User: A methionine in one of the target's loops lies against two aromatic side chains of my nanobody. The target is a bacterial SRPBCC domain-containing protein: MTKSNEQEKIEPFVISRVFDAPRELVFKAFTEPERMKEWWGPKGFKGIAGEMDLRPGGRYHYGLQAPDGSIMWGLFVYREVSAPERIVLVNSFSDAEGGLTRHPMNPKWPLRMLSIFTFEDVGSGKTKLTVSWTPIEESAEEREVFEQARPSMTQGWSGTFGQLESYLGALQKGE
The starting nanobody is: QVQLQESGGGLVQPGGSLRLSCAASGTDLSDNWVGWYRQAPGKERELVASIFPFPGKSYAESVEGRFTISRDNVKNTLYLQMNSLKPEDTAMYYCRDRITLSWGQGTQVTVSS

Backbone model:
């Protein structure tokens, strides 16, 4: 009893928010490591930026340090960088050396997540950011974990959007 | 001031169930990295279950399939549903908010034949 040959297309997880900032600035927040470390990740974590090789096949290895000092490492492998409107990458957890790893607290989380960021100028100095997450090369177990995690991904991305909103707001007031 | 108050522990026979609660004030658990820990006599505290912003719920191998962590955002309360309890689950159970690094006072769970 298997569906491997007629596997249903998995629906992406999609979430959007309009930010009160020009598209170019929102794009820079994703493409400059010193900016990205200030907002990327869950509330309460401190970003650790590595080198960002912003091109197809390039990598960005980063850390997210929890309040207790422990670090969750992540890795982006870029597939497309079309400034200022679109970034496509594969997102994974990693070790401190940049090797791919399973999620440290849920080993059945998809190893590879296709991530699409779209930046739309919606007028009046505002940008609509859309995030699309889809597991790729996933096992049946990874697909199930992804499906069950949709409410948690909404909560997590809402928190991360809040961090970006605060960063952009603070940056523009300091200018 | 952050306060976490556990309740729902007790004495139960093997195979039984308990539901632990952790009521929070001074912090909003809905966005925080939260979890349940336990400490058996003579052992260190160990993580039992947690909720992350990414990717959601996780469980220690020893409890997976038997325990369920959940959160009620309206009541600002974290829960641990414990089914099919074993003597090895006997411990003091603690709620933790990993953003504020806060601990509750604990609630005792005793599983005895």
């Amino acid at each position: 009893m298997t569906k491997s040959n007629e596997q249903e297309k998995i629906e992406p997880f999609v979430i959007s928010r309009v930010f009160d900032a020009p598209r170019e600035l929102v794009f820079k927040a994703f493409t400059e490591p010193e900016r990205m470390k200030e907002w990327w990740g869950p509330k309460g974590f401190k970003g650790i930026a590595g080198e960002m090789d912003l091109r197809p096949g390039g990598r960005y290895h980063y850390g997210l340090q929890a309040p207790d000092g422990s670090i969750m490492w992540g890795l982006f492998v870029y597939r497309e960088v079309s400034a200022p409107e679109r970034i496509v990458l594969v997102n994974s957890f990693s070790d401190a050396e940049g090797g791919l790893t399973r999620h440290p607290m849920n080993p059945k989380w998809p190893l590879r997540m296709l991530s699409i960021f779209t930046f739309e100028d919606v007028g009046s100095g505002k940008t609509k950011l859309t995030v699309s997450w889809t597991p790729i090369e996933e096992s049946a177990e990874e697909r199930e974990v992804f499906e069950q995690a949709r409410p948690s991904m909404t909560q997590g991305w809402s928190g991360t959007f809040g961090q970006l909103e605060s960063y952009l707001g603070a940056l523009q007031k300091g200018e | 001031q952050v306060q976490l108050q556990e309740s729902g522990g007790g004495l139960v026979q093997p195979g039984g169930s308990l539901r632990l609660s952790c009521a929070a004030s001074g912090t909003d658990l809905s966005d925080n990295w939260v979890g349940w820990y336990r400490q058996a006599p003579g052992k260190e505290r160990e993580l039992v279950a947690s909720i992350f912003p990414f990717p959601g719920k996780s469980y220690a191998e020893s409890v997976e399939g038997r325990f369920t962590i959940s959160r009620d955002n309206v009541k600002n309360t974290l829960y641990l549903q414990m089914n099919s309890l074993k003597p090895e689950d006997t411990a003091m159970y603690y709620c933790r908010d990993r953003i504020t690094l806060s601990w509750g006072q604990g609630t005792q769970v005793t599983v005895s034949s």

Expert: The structures and outcomes here are all computational predictions, with no experimental measurements behind them. That methionine is the target's M105, touched by the binder's W33 and F52. Numbering runs sequentially along each chain, without an antibody scheme.

User: Binder W33 in CDR1 rests on target F45 and M105, and F52 in CDR2 on H103 and M105. Could W33Y with F52V cost the binder some grip?

Expert: Yes, the predicted grip loosens greatly, with no reliable pose. Both side chains shrink, probably leaving M105 poorly covered, though their effects can't be separated.

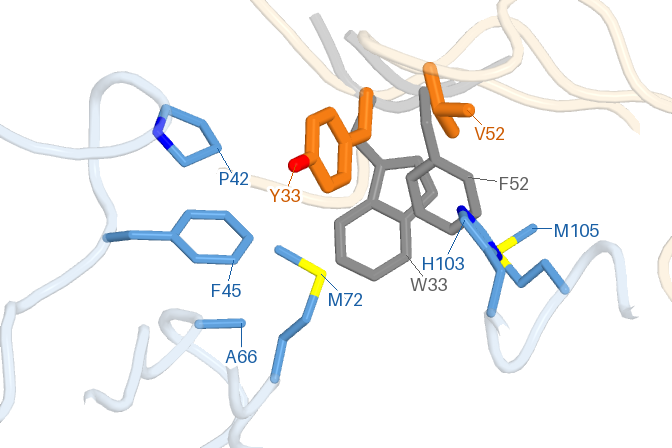
W33Y and F52V near target F45, H103 and M105, with old side chains gray, new ones orange and target residues blue. Each close-up shows one of several predicted models, with close polar atoms joined by dashes; a bond that most other predictions lack is treated as absent in the text.

User: In CDR3, R98 forms a salt bridge with target D68, and L101 lies against P67 and D68. Does the R98H, L101Y variant lose affinity?

Expert: Yes, much of the predicted affinity is lost, and the pose is uncertain. The salt bridge may break, or tyrosine may fit badly.

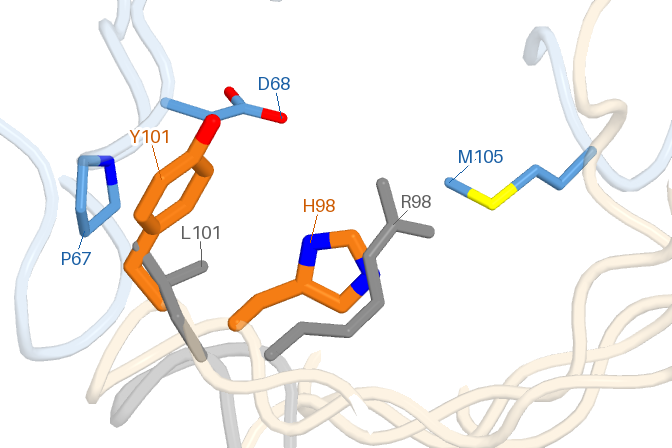
R98H and L101Y near target P67, D68 and M105.

User: P55 in CDR2 touches target H103, N106 and W109. What's your best estimate for P55D?

Expert: Binding weakens sharply, by this estimate, and no convincing pose emerges. Burying a charge beside the target's tryptophan is probably costly.

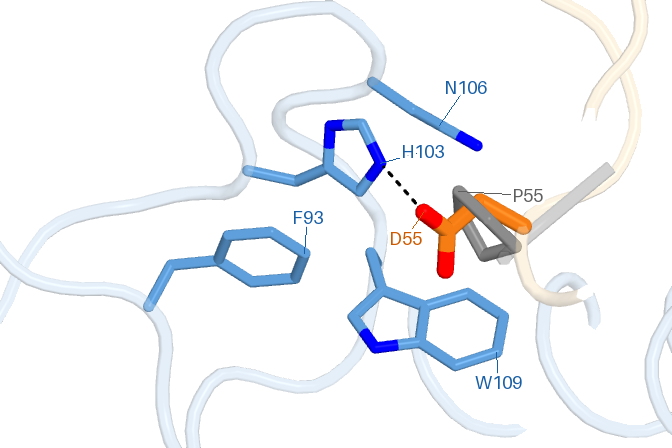
P55D near target H103, N106 and W109.

User: S58 in CDR2 only grazes target M105. Could S58E loosen the grip?

Expert: No, the predicted grip stays about as before. Glutamate lies against M105, but binder F54 loses its backbone hydrogen bond to H103, perhaps offsetting that. The starting design remains the best design so far.

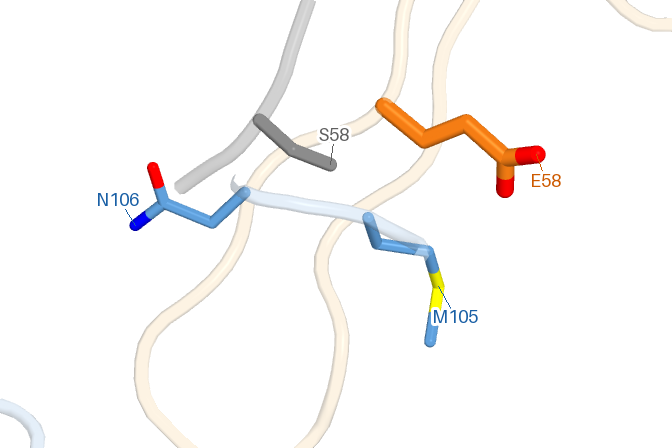
S58E beside target M105 and N106.

User: F54 nestles against target W133, G156 and W157, its backbone bonded to H103, while P55 meets H103, N106 and W109. Does the F54M, P55L candidate lose affinity?

Expert: Yes, predicted affinity falls steeply, without a dependable pose. Methionine may replace the ring poorly among the tryptophans, or leucine may crowd the neighboring space.

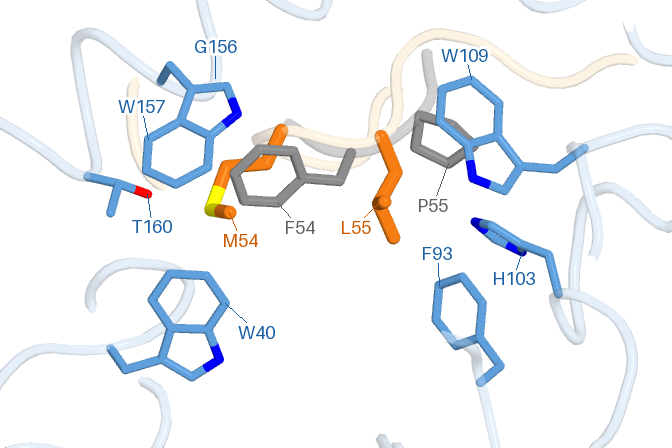
F54M and P55L near target W40, H103, W109 and W157.

User: S30 in CDR1 has no lasting target contact, and S58 brushes M105. Would you estimate that S30T with S58R strengthens, weakens or preserves binding?

Expert: Weakens, by this estimate. T30 gains a backbone hydrogen bond to target K43 and R58 lies against M105, so the contacts don't explain the decline.

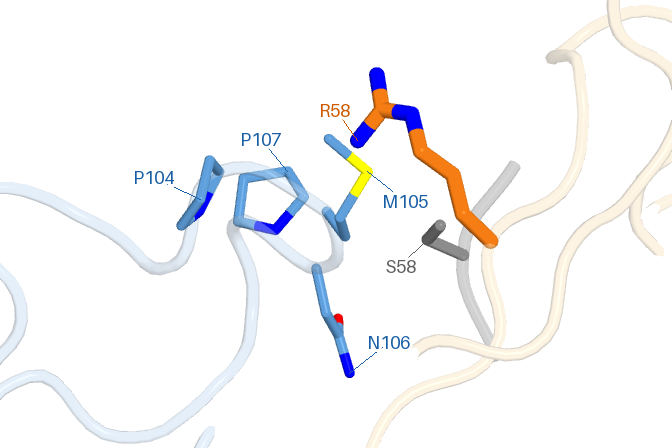
S58R beside target P104, M105 and N106.

User: F52 covers target H103 and M105. Could F52E cost some grip?

Expert: Yes, the modelled grip loosens. Glutamate only skims H103, M105 and S152. Binder W33 leaves M105 for P42 and M72, P53 loses P42, and R71 gains a hydrogen bond to Q155. A small charged group seems a poor substitute for a ring on this largely nonpolar patch.

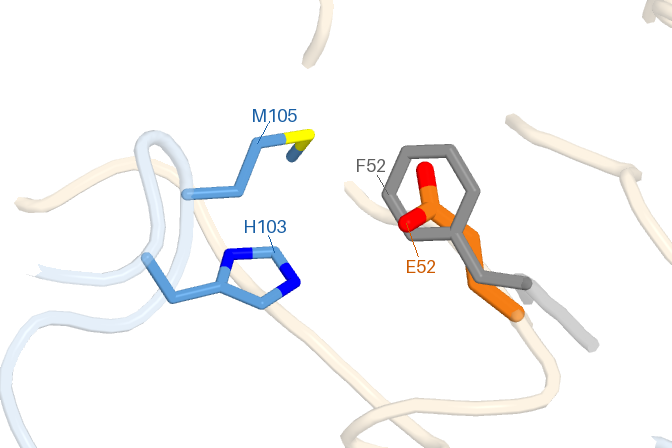
F52E beside target H103 and M105.

User: L101 sits against target P67 and D68. Does L101F alone lose affinity?

Expert: Yes, the predicted loss is large, and no trustworthy pose is found. Together with the earlier tyrosine candidate, this suggests that an aromatic ring fits badly here.

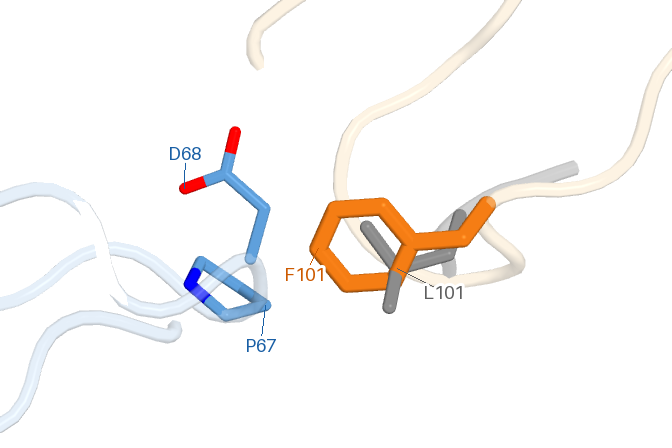
L101F, laid onto the earlier design's pose, beside target P67 and D68.

User: Back to P55, against target H103, N106 and W109. How do you estimate P55V affects binding?

Expert: It strengthens it, by this estimate, and this becomes the best design so far. Valine keeps H103 and W109. Binder F54 trades its hydrogen bond to H103 for backbone bonds with S152 and M153 in a target helix. Valine probably preserves compact nonpolar packing while freeing the backbone from proline's ring.

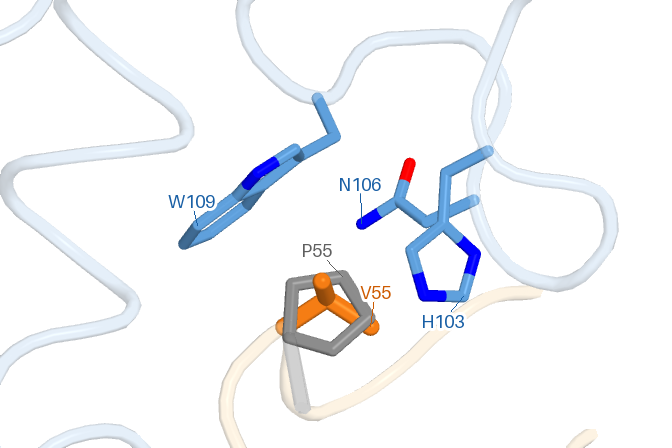
P55V beside target H103, N106 and W109.

User: With V55 in place, W33 rests on target F45 and M105, and K57 in CDR2 grazes N106. Could W33K with K57N cost grip?

Expert: Yes, the predicted grip loosens. K33 finds no steady contact, while N57 still grazes N106. Binder N32 loses its hydrogen bond to K43, F52 leaves F45, and F54 loses its bond to M153. Removing the broad tryptophan ring is the likelier cause, though it isn't isolated.

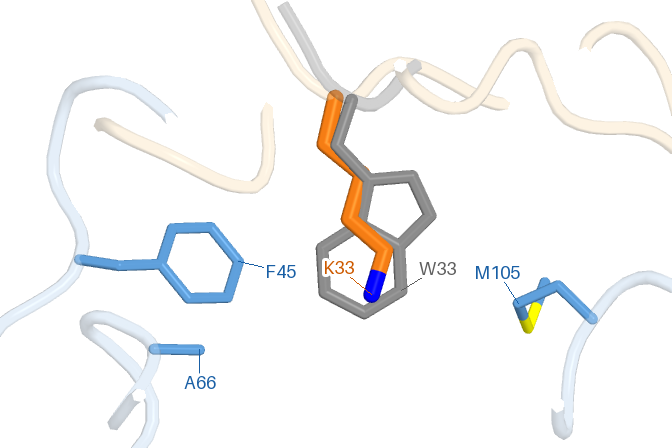
W33K near target F45, A66 and M105.

User: G56 in CDR2 brushes target S152, and L101 lies on P67 and D68. Does the G56S, L101N variant lose affinity?

Expert: Yes, predicted affinity is lost. S56 meets A149, but N101 hardly reaches D68. V55 gains a backbone hydrogen bond to S152, while F54 loses both of its bonds to that helix. Either a shifted CDR2 or the missing leucine packing could be responsible.

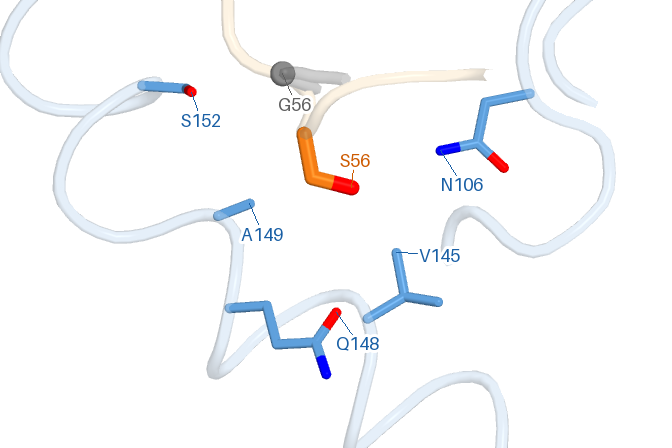
G56S near target Q148, A149 and S152.

User: P53 in CDR2 touches target P42. What's your estimate for P53W?

Expert: Binding weakens, by this estimate. Tryptophan reaches W40, G41, P42 and L64 and hydrogen-bonds to T160, and binder F54 gains W40. However, the bonds from N32 to K43 and from F54 to S152 disappear, and F52 leaves F45. In this setting, accommodating the ring may cost more than it returns.

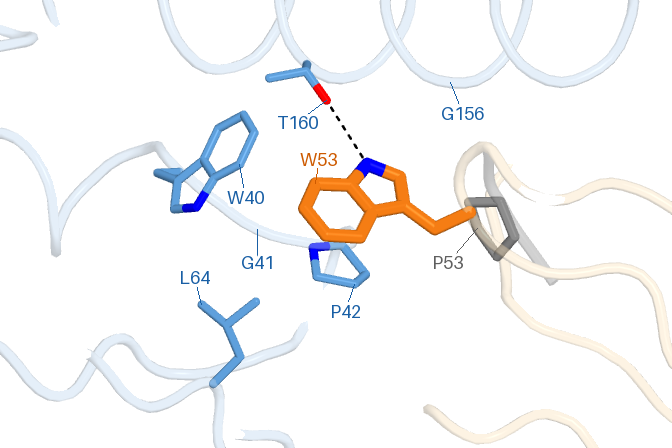
P53W near target W40, P42, L64 and T160.

User: P53 still rests on target P42, and R98 pairs with D68. Could P53W with R98M cost grip?

Expert: No, the predicted grip tightens, and both replacements join V55 in the best design so far. W53 makes the same contacts as in the previous candidate and adds M72, while M98 merely brushes P67. Binder N32 settles against K43, and F54 gains W40 and W109 but loses its backbone bonds to S152 and M153.

Since P53W alone is predicted to weaken binding, R98M makes the difference here. Releasing the salt bridge may let the binder seat the tryptophan better, but R98M isn't tried alone.

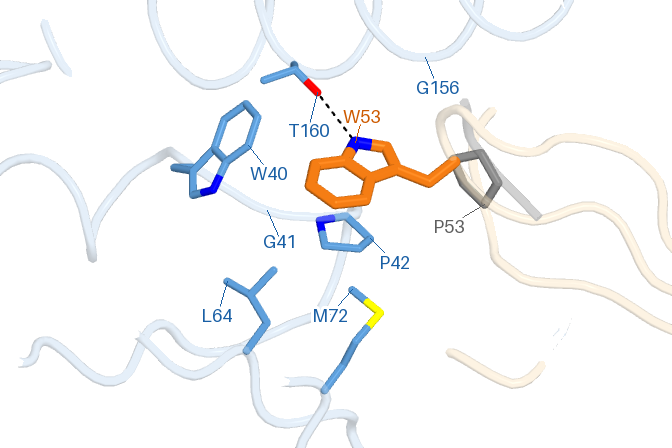
P53W near target W40, P42, L64, M72 and T160.

User: Now V55 touches target H103, N106 and W109, and S58 hydrogen-bonds to the M105 backbone. Does the V55G, S58L candidate lose affinity?

Expert: Yes, predicted affinity drops heavily. L58 lies against M105 and N106, but G55 scarcely touches H103, W109 and A149, and binder F54 loses W109. Glycine probably leaves a gap, and leucine lacks serine's hydrogen-bonding hydroxyl, so either could contribute.

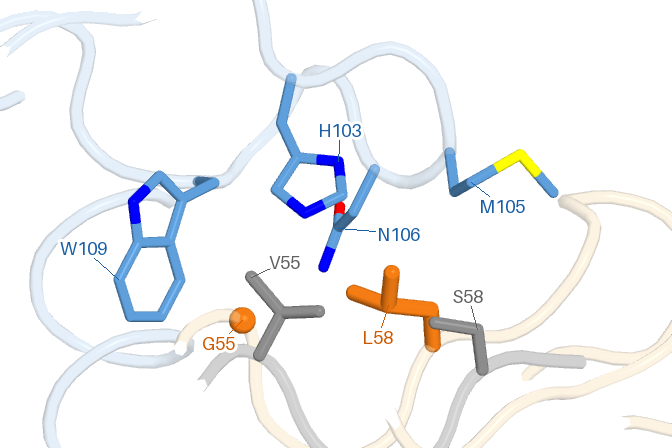
V55G and S58L near target H103, M105, N106 and W109.

User: D31 in CDR1 now lightly touches target K43, Q155 and G159, and K57 brushes S152. What do you estimate for D31E with K57T?

Expert: Binding strengthens, by this estimate, so both are kept. E31 grazes K43, T57 grazes N106, and binder N32 no longer packs against K43, though it hydrogen-bonds to it. These contacts don't explain the gain, and neither replacement can be credited separately.

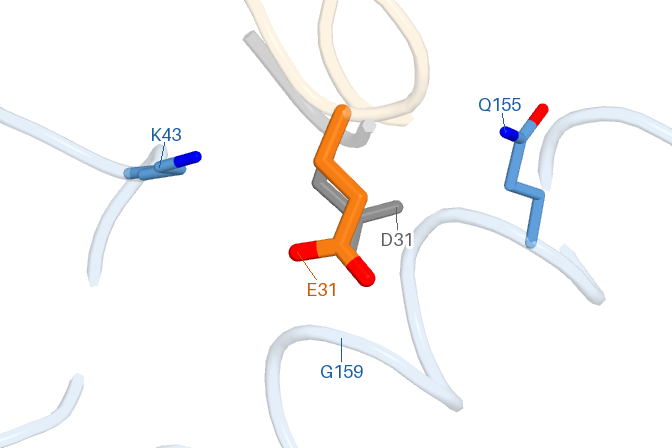
D31E near target K43, Q155 and G159.

User: Which design comes out best overall?

Expert: The one carrying D31E, P53W, P55V, K57T and R98M. It is predicted to bind far better than the start, with a confidently modelled interface: QVQLQESGGGLVQPGGSLRLSCAASGTDLSENWVGWYRQAPGKERELVASIFWFVGTSYAESVEGRFTISRDNVKNTLYLQMNSLKPEDTAMYYCRDMITLSWGQGTQVTVSS

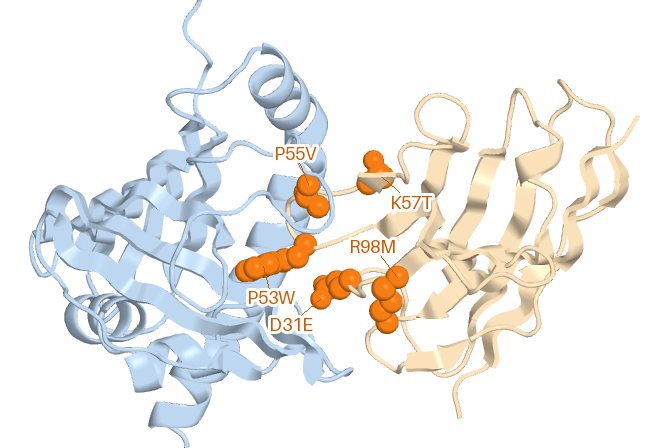
The final complex, with the target pale blue, the binder pale orange and side chains that differ from the start as orange spheres.

User: What does this target want from a binder?

Expert: The predictions favor a largely aromatic surface centered on CDR2. Binder W33 and F52 cover target F45 and M105, and F54 sits among W40, W109, W133 and W157. W53 spans W40, P42, L64 and M72 and bonds to T160, but is favored only alongside M98.

Position 55 suits a compact nonpolar side chain, with valine best among those tried against H103 and W109. Around this core, binder N32 and S58 supply hydrogen bonds to K43 and the M105 backbone, I99 meets G44, and leucine at 101 suits P67 and D68.

The predictions argue against acidic residues at 52 or 55 and aromatic rings at 101. Less certainly, because those replacements come in pairs, they disfavor giving up the rings at 33 and 54 or putting glycine or leucine at 55. They favor judging the whole fit, since extra contacts can accompany weaker predicted binding and a salt bridge can be dispensable.